The target was 5-formyltetrahydrofolate cyclo-ligase from Mycoplasma genitalium, an enzyme of folate metabolism. The site combined helices and loops bearing polar and charged side chains with a hydrophobic patch around a strand.

Target sequence: MVDKNSLRKLMLLKRAELNDLEKSHLDQKINQKLMAFLITRPTIKNLALYIPIKNEVAFLDNFLDFLKLNKITSCFPSIVDQFNMKFIDQNNNEINPNDIDCFFIPLLAFNKANHRIGFGKGYYDRYLSLTSKKQLKIGIAYDFQYAEFTNDPWDYQLDLIICNG

Starting nanobody (VHH) sequence: QVQLVETGGGLVQPGGSLRLSCTASGFIFLIKEMNWVRQAPGKGLEWLSGIDPYGIETYYVDSVKGRFTISRDNAKNTLYLQMNSLQPDDTAVYFCARSPYYSTRTVGGLDYWGQGTQVTVSS

Backbone model:
Amino acid sequence: MVDKNSLRKLMLLKRAELNDLEKSHLDQKINQKLMAFLITRPTIKNLALYIPIKNEVAFLDNFLDFLKLNKITSCFPSIVDQFNMKFIDQNNNEINPNDIDCFFIPLLAFNKANHRIGFGKGYYDRYLSLTSKKQLKIGIAYDFQYAEFTNDPWDYQLDLIICNG
Amino acid sequence: QVQLVETGGGLVQPGGSLRLSCTASGFIFLIKEMNWVRQAPGKGLEWLSGIDPYGIETYYVDSVKGRFTISRDNAKNTLYLQMNSLQPDDTAVYFCARSPYYSTRTVGGLDYWGQGTQVTVSS
């Protein structure tokens, strides 16, 4: 039985061990895949990004320019209280959950069934419960964040994981 | 066009305080780690402080810890440096600088810089 907290610590360590050149190369590969994913799905107009912290996959300047050029509006998480978050646009206006076409979701670990382990606060699980199956939920990760673990019955299952491999 | 514009520098007496501001445009400020750097007369660039995109984790060089406070207002695209207990050797040009897509606590990795604002601490 895998301890989720031990797995969180392991994956944070593995991300922290990336040197600048390794991270640059991996992020470039992943950002190319993000653009390829979006270009084939022109109905995605409102995209929820995350705010990268603790060596999460970054959104590179060319990717952000690609969003502008393709008229894809981005929104970002904002913490409401210790349990809840919302998404805001660049003007600080709250976005209705059902108006978001696609979520790019950060994680510490993922398994072959597209379940994720996050930081353990449950913000995404609670927010995604407000959304429908029509809205895409895409995990963003490095290949090394793959792990074998059993999900809890209430954990949200992602539609796809985009990684460097 | 990425732009970083510092304001709030000036002349202050030893023991005084100043608050520097840095207004950002041309990029999504709220997803970037931001930094303050200074260059004293005749010296190299010295990284002083950094702040994560949420404004929660802050970092300082030891010489300014407890005297300087970095903060940000993501709604205003503005980075701040509150400087207290200023001394003559704090005299420098102070720069606002953006981290690349990774966290850094050195000047060598910072990708965009403001033009700087002069702080002079003198009696």

All structures and binding outcomes here were computed, and none was confirmed by experiment. Residues are numbered sequentially along each chain, without an antibody numbering scheme.

In the starting model, the binder's CDR1 and CDR2 loops covered target Ile51, Ile53, Leu64 and Phe76, while CDR3 reached the helix carrying Asp20, Lys23 and Ser24. Binder Glu57 and Arg98 formed salt bridges with target Lys54 and Asp61, respectively. Each trial mutated the reference, meaning the best binder up to that point.

## Trial 1: Position 54

Binder Tyr54, which lay against target Ile51 and Ile53 from CDR2, was mutated to Arg. Predicted affinity was essentially unchanged, and the starting design remained the reference. Arginine kept the Ile51 contact, suggesting that its aliphatic stem could partly stand in for a ring.

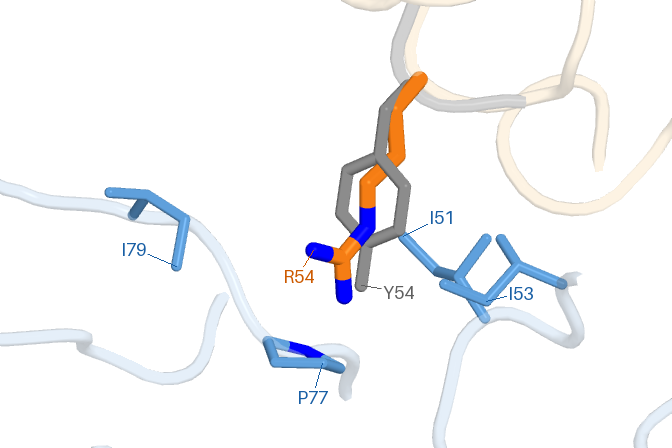
Tyr54 to Arg, with the old side chain in gray, the new one in orange, and target residues including Ile51 and Ile53 in blue. The close-ups each come from a single predicted structure, whose polar contacts are dashed; a bond that most other predictions lack is treated as absent in the text.

## Trial 2: Position 102

In CDR3, Tyr102 to His replaced a ring resting on target Asp20 and Lys23. The mutation was predicted to improve binding and entered the reference. Histidine touched target Lys54 and Asn55 and hydrogen-bonded to the latter, while binder Lys32 gained a hydrogen bond to the backbone of target Phe59. The smaller ring may have fitted this polar loop better.

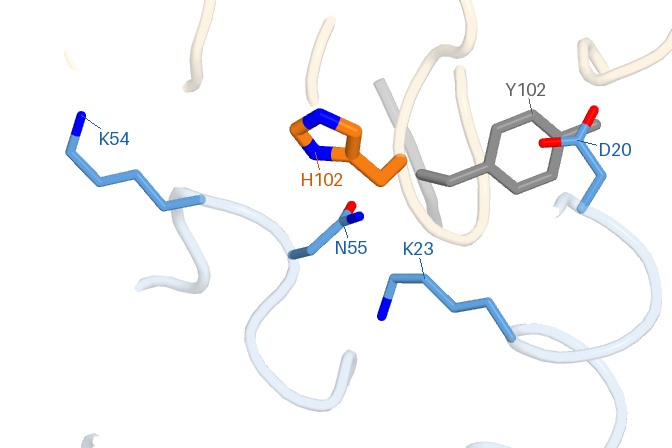
Tyr102 to His, with target Asp20, Lys23, Lys54 and Asn55.

## Trial 3: Positions 30, 54 and 101

This trial combined Leu30 to Phe, Tyr54 to Arg and Tyr101 to Phe, one in each CDR. On the target, the leucine had touched Ile51 and Phe76, and the CDR2 tyrosine Ile51 and Ile53. Binder Tyr101 had contacted target Lys23, Ser24, Asp27 and Leu60, with hydrogen bonds to Ser24 and Gln28.

Predicted affinity rose, and all three mutations were carried forward. Phe30 kept the leucine's partners, Arg54 touched target Ile53, and Phe101 met target Asp20, Lys23 and Ser24 without hydrogen bonds. A ring at position 30 may have covered the hydrophobic patch more fully, but this trial could not separate the contributions.

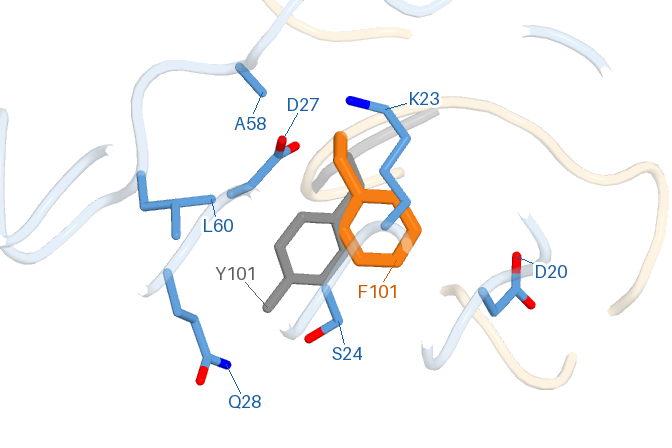
Tyr101 to Phe, with target residues including Asp20, Lys23, Ser24 and Gln28.

## Trial 4: Position 30

Phe30 to Met put a flexible chain where the ring had met target Ile51 and Phe76. Predicted affinity fell, so phenylalanine stayed. Methionine reached only Phe76, and binder Pro53 also lost Ile51, which suggested poorer coverage of the patch despite new contacts from binder Ile31.

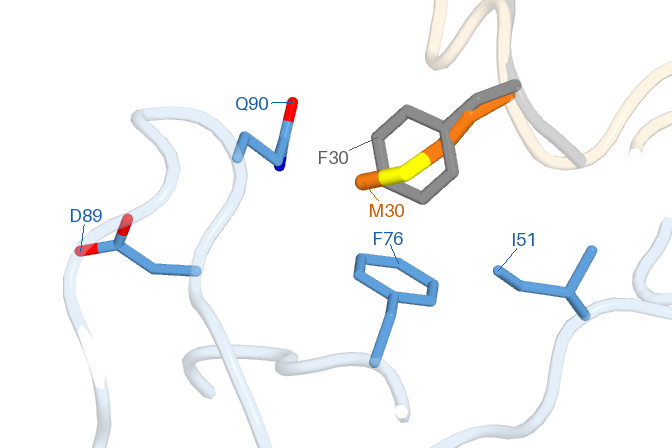
Phe30 to Met, with target Ile51, Phe76, Asp89 and Gln90.

## Trial 5: Positions 100, 102 and 106

CDR3 received Pro100 to Lys, His102 to Tyr and Thr106 to Ser. In the reference, the histidine rested on target Lys23 and Asn55, the proline grazed Ala58 and Leu60, and the threonine grazed Asp20. The set was predicted to impair binding and was dropped.

Tyr102 lay along target Ile53, Lys54 and Asn55, while Lys100 and Ser106 made only marginal contact. Binder Lys32 and Thr104 lost their hydrogen bonds to the target, a possible cost that could not be assigned to any one mutation.

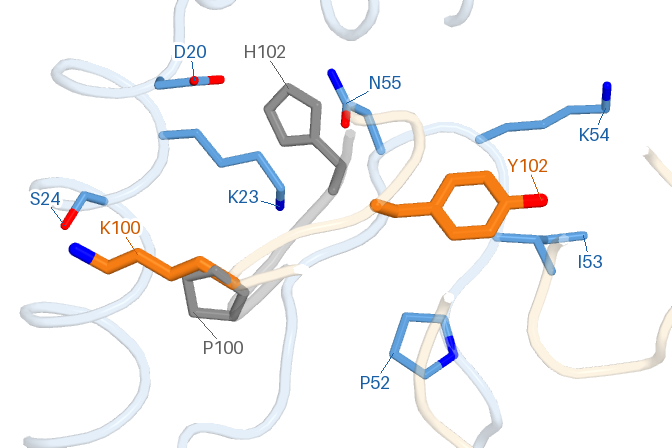
His102 to Tyr and Pro100 to Lys, with target residues including Ser24, Ile53, Lys54 and Asn55.

## Trial 6: Positions 52, 53 and 54

The CDR2 mutations were Asp52 to Glu, Pro53 to Phe and Arg54 to Ile. The proline had contacted target Ile51 and the arginine target Ile53, which the aspartate only brushed. Predicted affinity fell sharply, and the reference stood. No reliable binding pose emerged, so contacts could not explain the loss. Exchanging a rigid proline for a bulky ring may have distorted the loop.

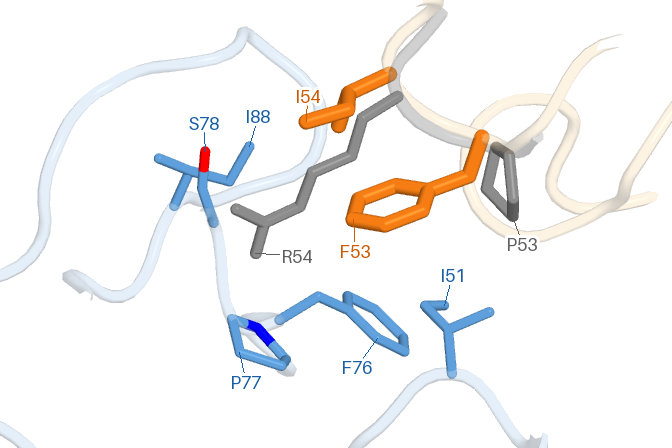
Pro53 to Phe and Arg54 to Ile near target Ile51 and Phe76, with the old binder laid onto the new pose.

## Trial 7: Positions 52, 101 and 109

Asp52 to Tyr came with Phe101 to Asp and Gly109 to Arg. The phenylalanine had rested on target Asp20, Lys23 and Ser24, whereas the aspartate and glycine skimmed target Ile53 and Asp20, respectively. The combination was predicted to impair binding severely and was discarded. The binder could not be placed with confidence. One possible cause was trading a ring for a negative charge near target Asp20 and Asp27.

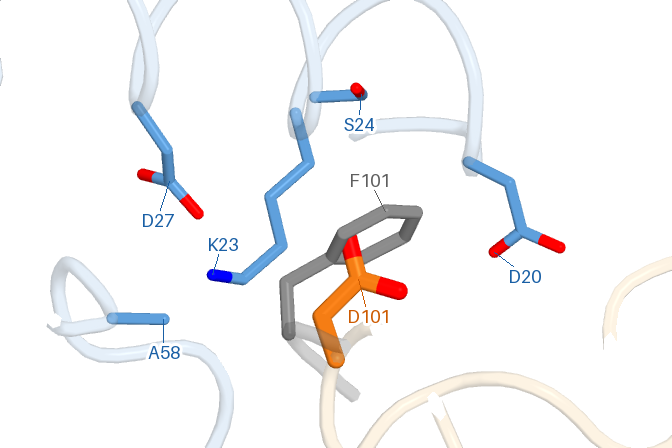
Phe101 to Asp, with target Asp20, Lys23, Ser24, Asp27 and Ala58.

## Trial 8: Positions 30, 102 and 103

Phe30 to Leu and His102 to Tyr restored starting residues, alongside Ser103 to Gly. The phenylalanine had touched target Ile51 and Phe76, and the histidine Lys23 and Asn55, while the serine had no stable partner. Predicted affinity dropped steeply, and none was kept.

Leu30 retained the same partners, Tyr102 met target Ile53 and Lys54, and Gly103 made no lasting contact. Binder Lys32 lost its hydrogen bond and Glu57 its salt bridge. As in trial 5, tyrosine at 102 coincided with loss of the Lys32 bond, although glycine might also have loosened CDR3.

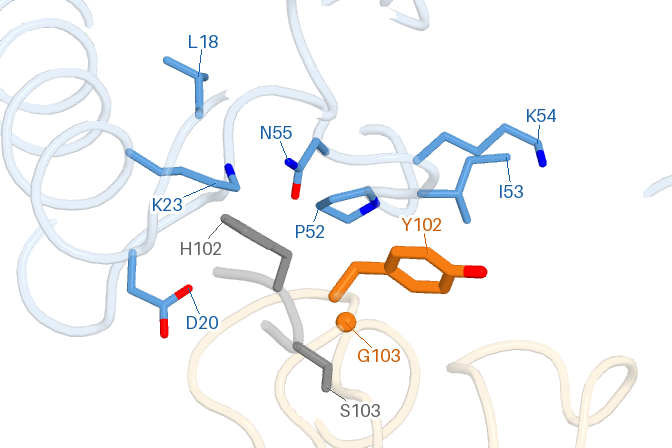
His102 to Tyr and Ser103 to Gly, with target residues including Lys23, Ile53, Lys54 and Asn55.

## Trial 9: Positions 53, 101 and 104

Pro53 to Trp, Phe101 to Tyr and Thr104 to Tyr were made together. The proline had touched target Ile51, the phenylalanine had lain on the helix around Lys23, and the threonine had hydrogen-bonded to Asp20. They were predicted to impair binding greatly, leaving the reference in place. Without a trustworthy pose the cause was unclear, though this trial shared a bulky replacement of Pro53 with trial 6.

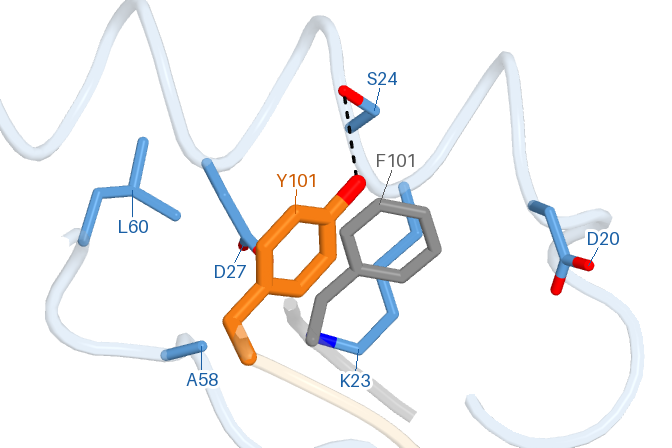
Phe101 to Tyr, with target residues including Asp20, Lys23, Ser24 and Asp27.

## Trial 10: Position 30

Phe30 to Thr placed a small polar residue at the contact with target Ile51 and Phe76. Predicted affinity fell far below that of the reference, which was retained. No dependable pose was found, but threonine was probably too short and polar to cover this patch.

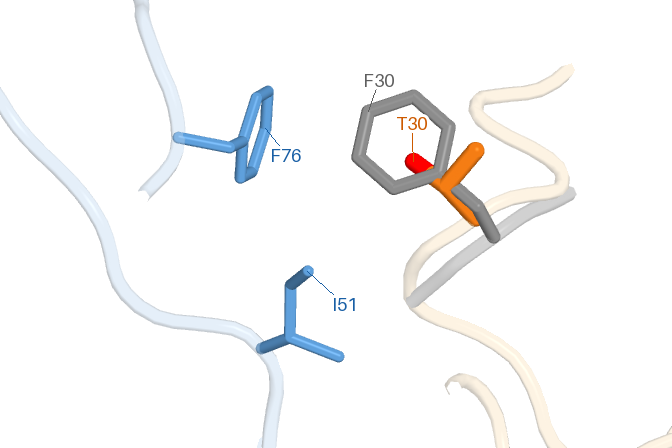
Phe30 to Thr, with target Ile51 and Phe76.

## Trial 11: Position 104

Thr104 to Lys altered a CDR3 residue that touched and hydrogen-bonded to target Asp20. Predicted affinity held about level, and the reference kept threonine. Lysine still lay against Asp20 but bonded to the backbone of target Ala16 and Leu18, perhaps an even exchange of polar contacts.

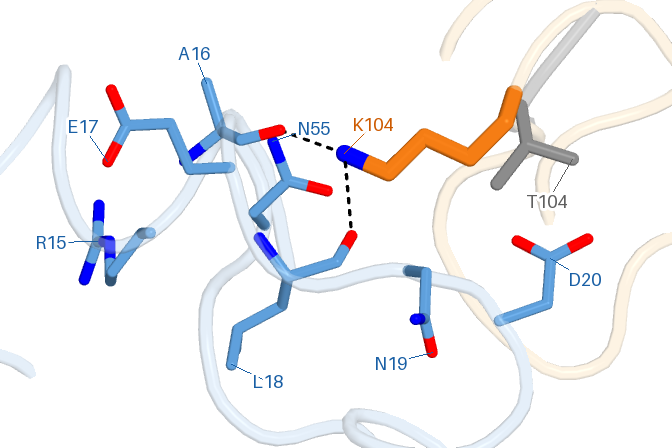
Thr104 to Lys, with target residues including Ala16, Leu18 and Asp20.

## Trial 12: Position 104

Thr104 to Tyr changed the same partner of target Asp20. This was predicted to impair binding and was not adopted. Tyrosine found no steady contact, and a new hydrogen bond from binder Ser103 to Asp20 apparently did not compensate.

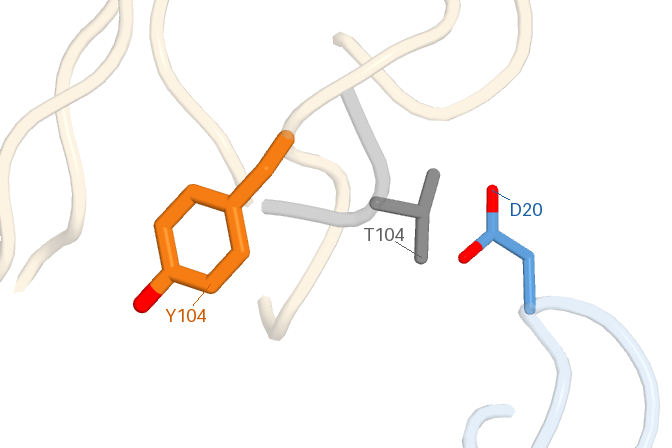
Thr104 to Tyr, with target Asp20.

## Trial 13: Position 100

Pro100 to Lys was tried alone, at a residue that only brushed target Ala58 and Leu60. Predicted affinity declined, so proline stayed. Lysine had no stable partner. Although CDR3 gained hydrogen bonds to target Asp20, binder Ile28 lost target Leu64 and Phe76, and Lys32 lost its bond to Phe59. Proline may have mattered by shaping CDR3 and thus how the whole binder sat.

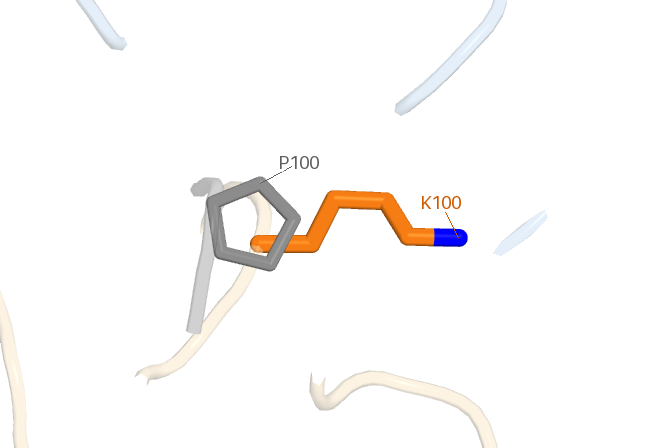
Pro100 to Lys, with no target residue close enough to be drawn.

## Trial 14: Position 28

In CDR1, Ile28 to Met replaced a side chain nestled against target Leu64, Phe76 and Gln90. The mutation was predicted to impair binding and was set aside. Methionine kept those partners, so local contacts did not explain the result. Farther away, binder His102 lost target Asn55 and Thr104 its bond to Asp20, hinting at a subtle change in seating.

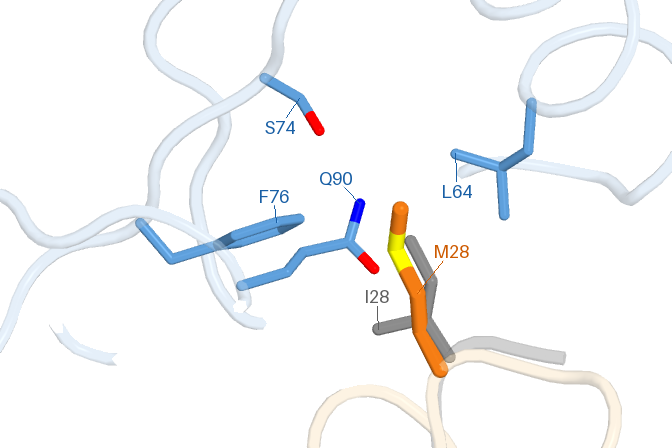
Ile28 to Met, with target Leu64, Ser74, Phe76 and Gln90.

## Trial 15: Position 32

Lys32 to Arg preserved the charge of the CDR1 residue bonded to the backbone of target Phe59. Predicted affinity fell sharply, and lysine was retained. Arginine instead formed a salt bridge with target Asp61, the pose shifted, and the bridge from binder Glu57 to target Lys54 was among the contacts lost. The larger guanidinium group probably could not fit where the amine had.

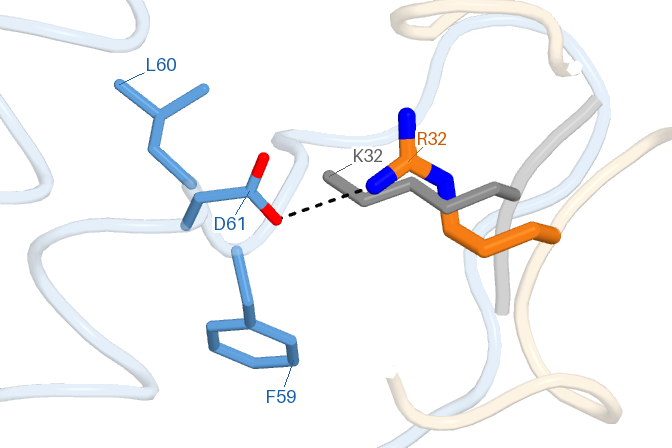
Lys32 to Arg, with target Phe59, Leu60 and Asp61.

## Trial 16: Position 101

Phe101 to Tyr, on its own, returned a hydroxyl to the ring lying on target Asp20, Lys23 and Ser24. Predicted affinity rose, and this design became the reference. Tyrosine contacted target Lys23, Ser24, Asp27 and Leu60, hydrogen-bonded to Ser24 and Gln28, and bonded through its backbone to Lys23. These polar contacts likely explained the gain, and suggested that the loss in trial 9 arose from the accompanying mutations.

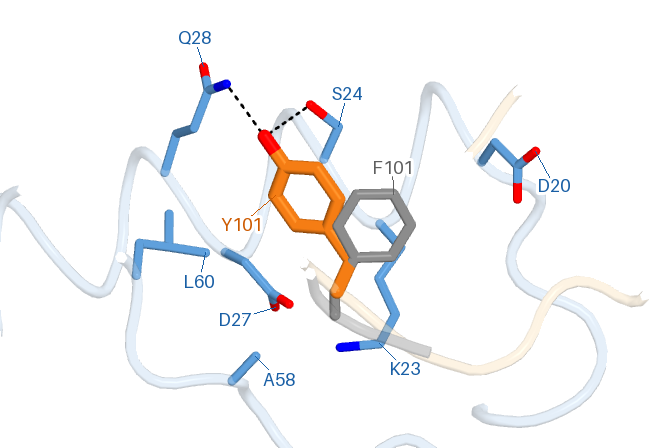
Phe101 to Tyr, with target residues including Lys23, Ser24, Asp27, Gln28 and Leu60.

## The final design and what the predictions favored

The best design came from trial 16 and differed from the start by Leu30 to Phe, Tyr54 to Arg and Tyr102 to His. It was predicted to bind far better than the starting nanobody, with a confidently modelled interface.

Final sequence: QVQLVETGGGLVQPGGSLRLSCTASGFIFFIKEMNWVRQAPGKGLEWLSGIDPRGIETYYVDSVKGRFTISRDNAKNTLYLQMNSLQPDDTAVYFCARSPYHSTRTVGGLDYWGQGTQVTVSS

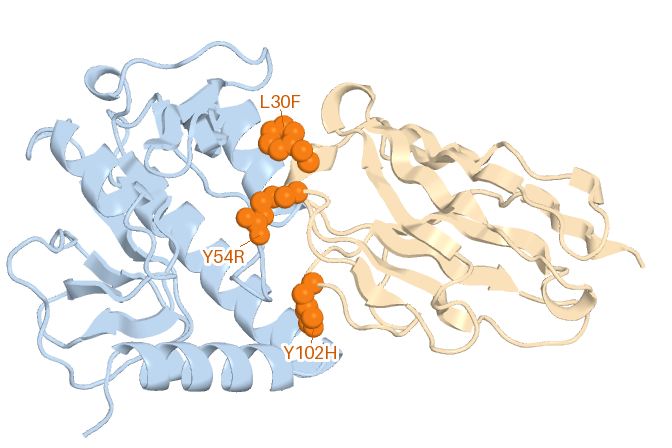
The final complex, with the target in pale blue, the binder in pale orange, and side chains that differ from the start as orange spheres.

On the target's hydrophobic patch, the predictions favored isoleucine at binder position 28 and phenylalanine at 30, flanked by Ile31 and Pro53. On the polar surface, they favored a hydroxyl-bearing ring at 101 and the compact histidine at 102. Binder Lys32 supplied a hydrogen bond to the target backbone, Glu57 and Arg98 supplied salt bridges, and Pro100 probably held CDR3 in shape. There was more freedom at 54, which accepted tyrosine or arginine, and at 104, which accepted threonine or lysine.

The predictions argued against methionine at 28 or 30, threonine at 30, arginine at 32, lysine at 100 and tyrosine at 104. Bulky rings at 53 and aspartate at 101 also looked unfavorable, although these were tested only alongside other mutations.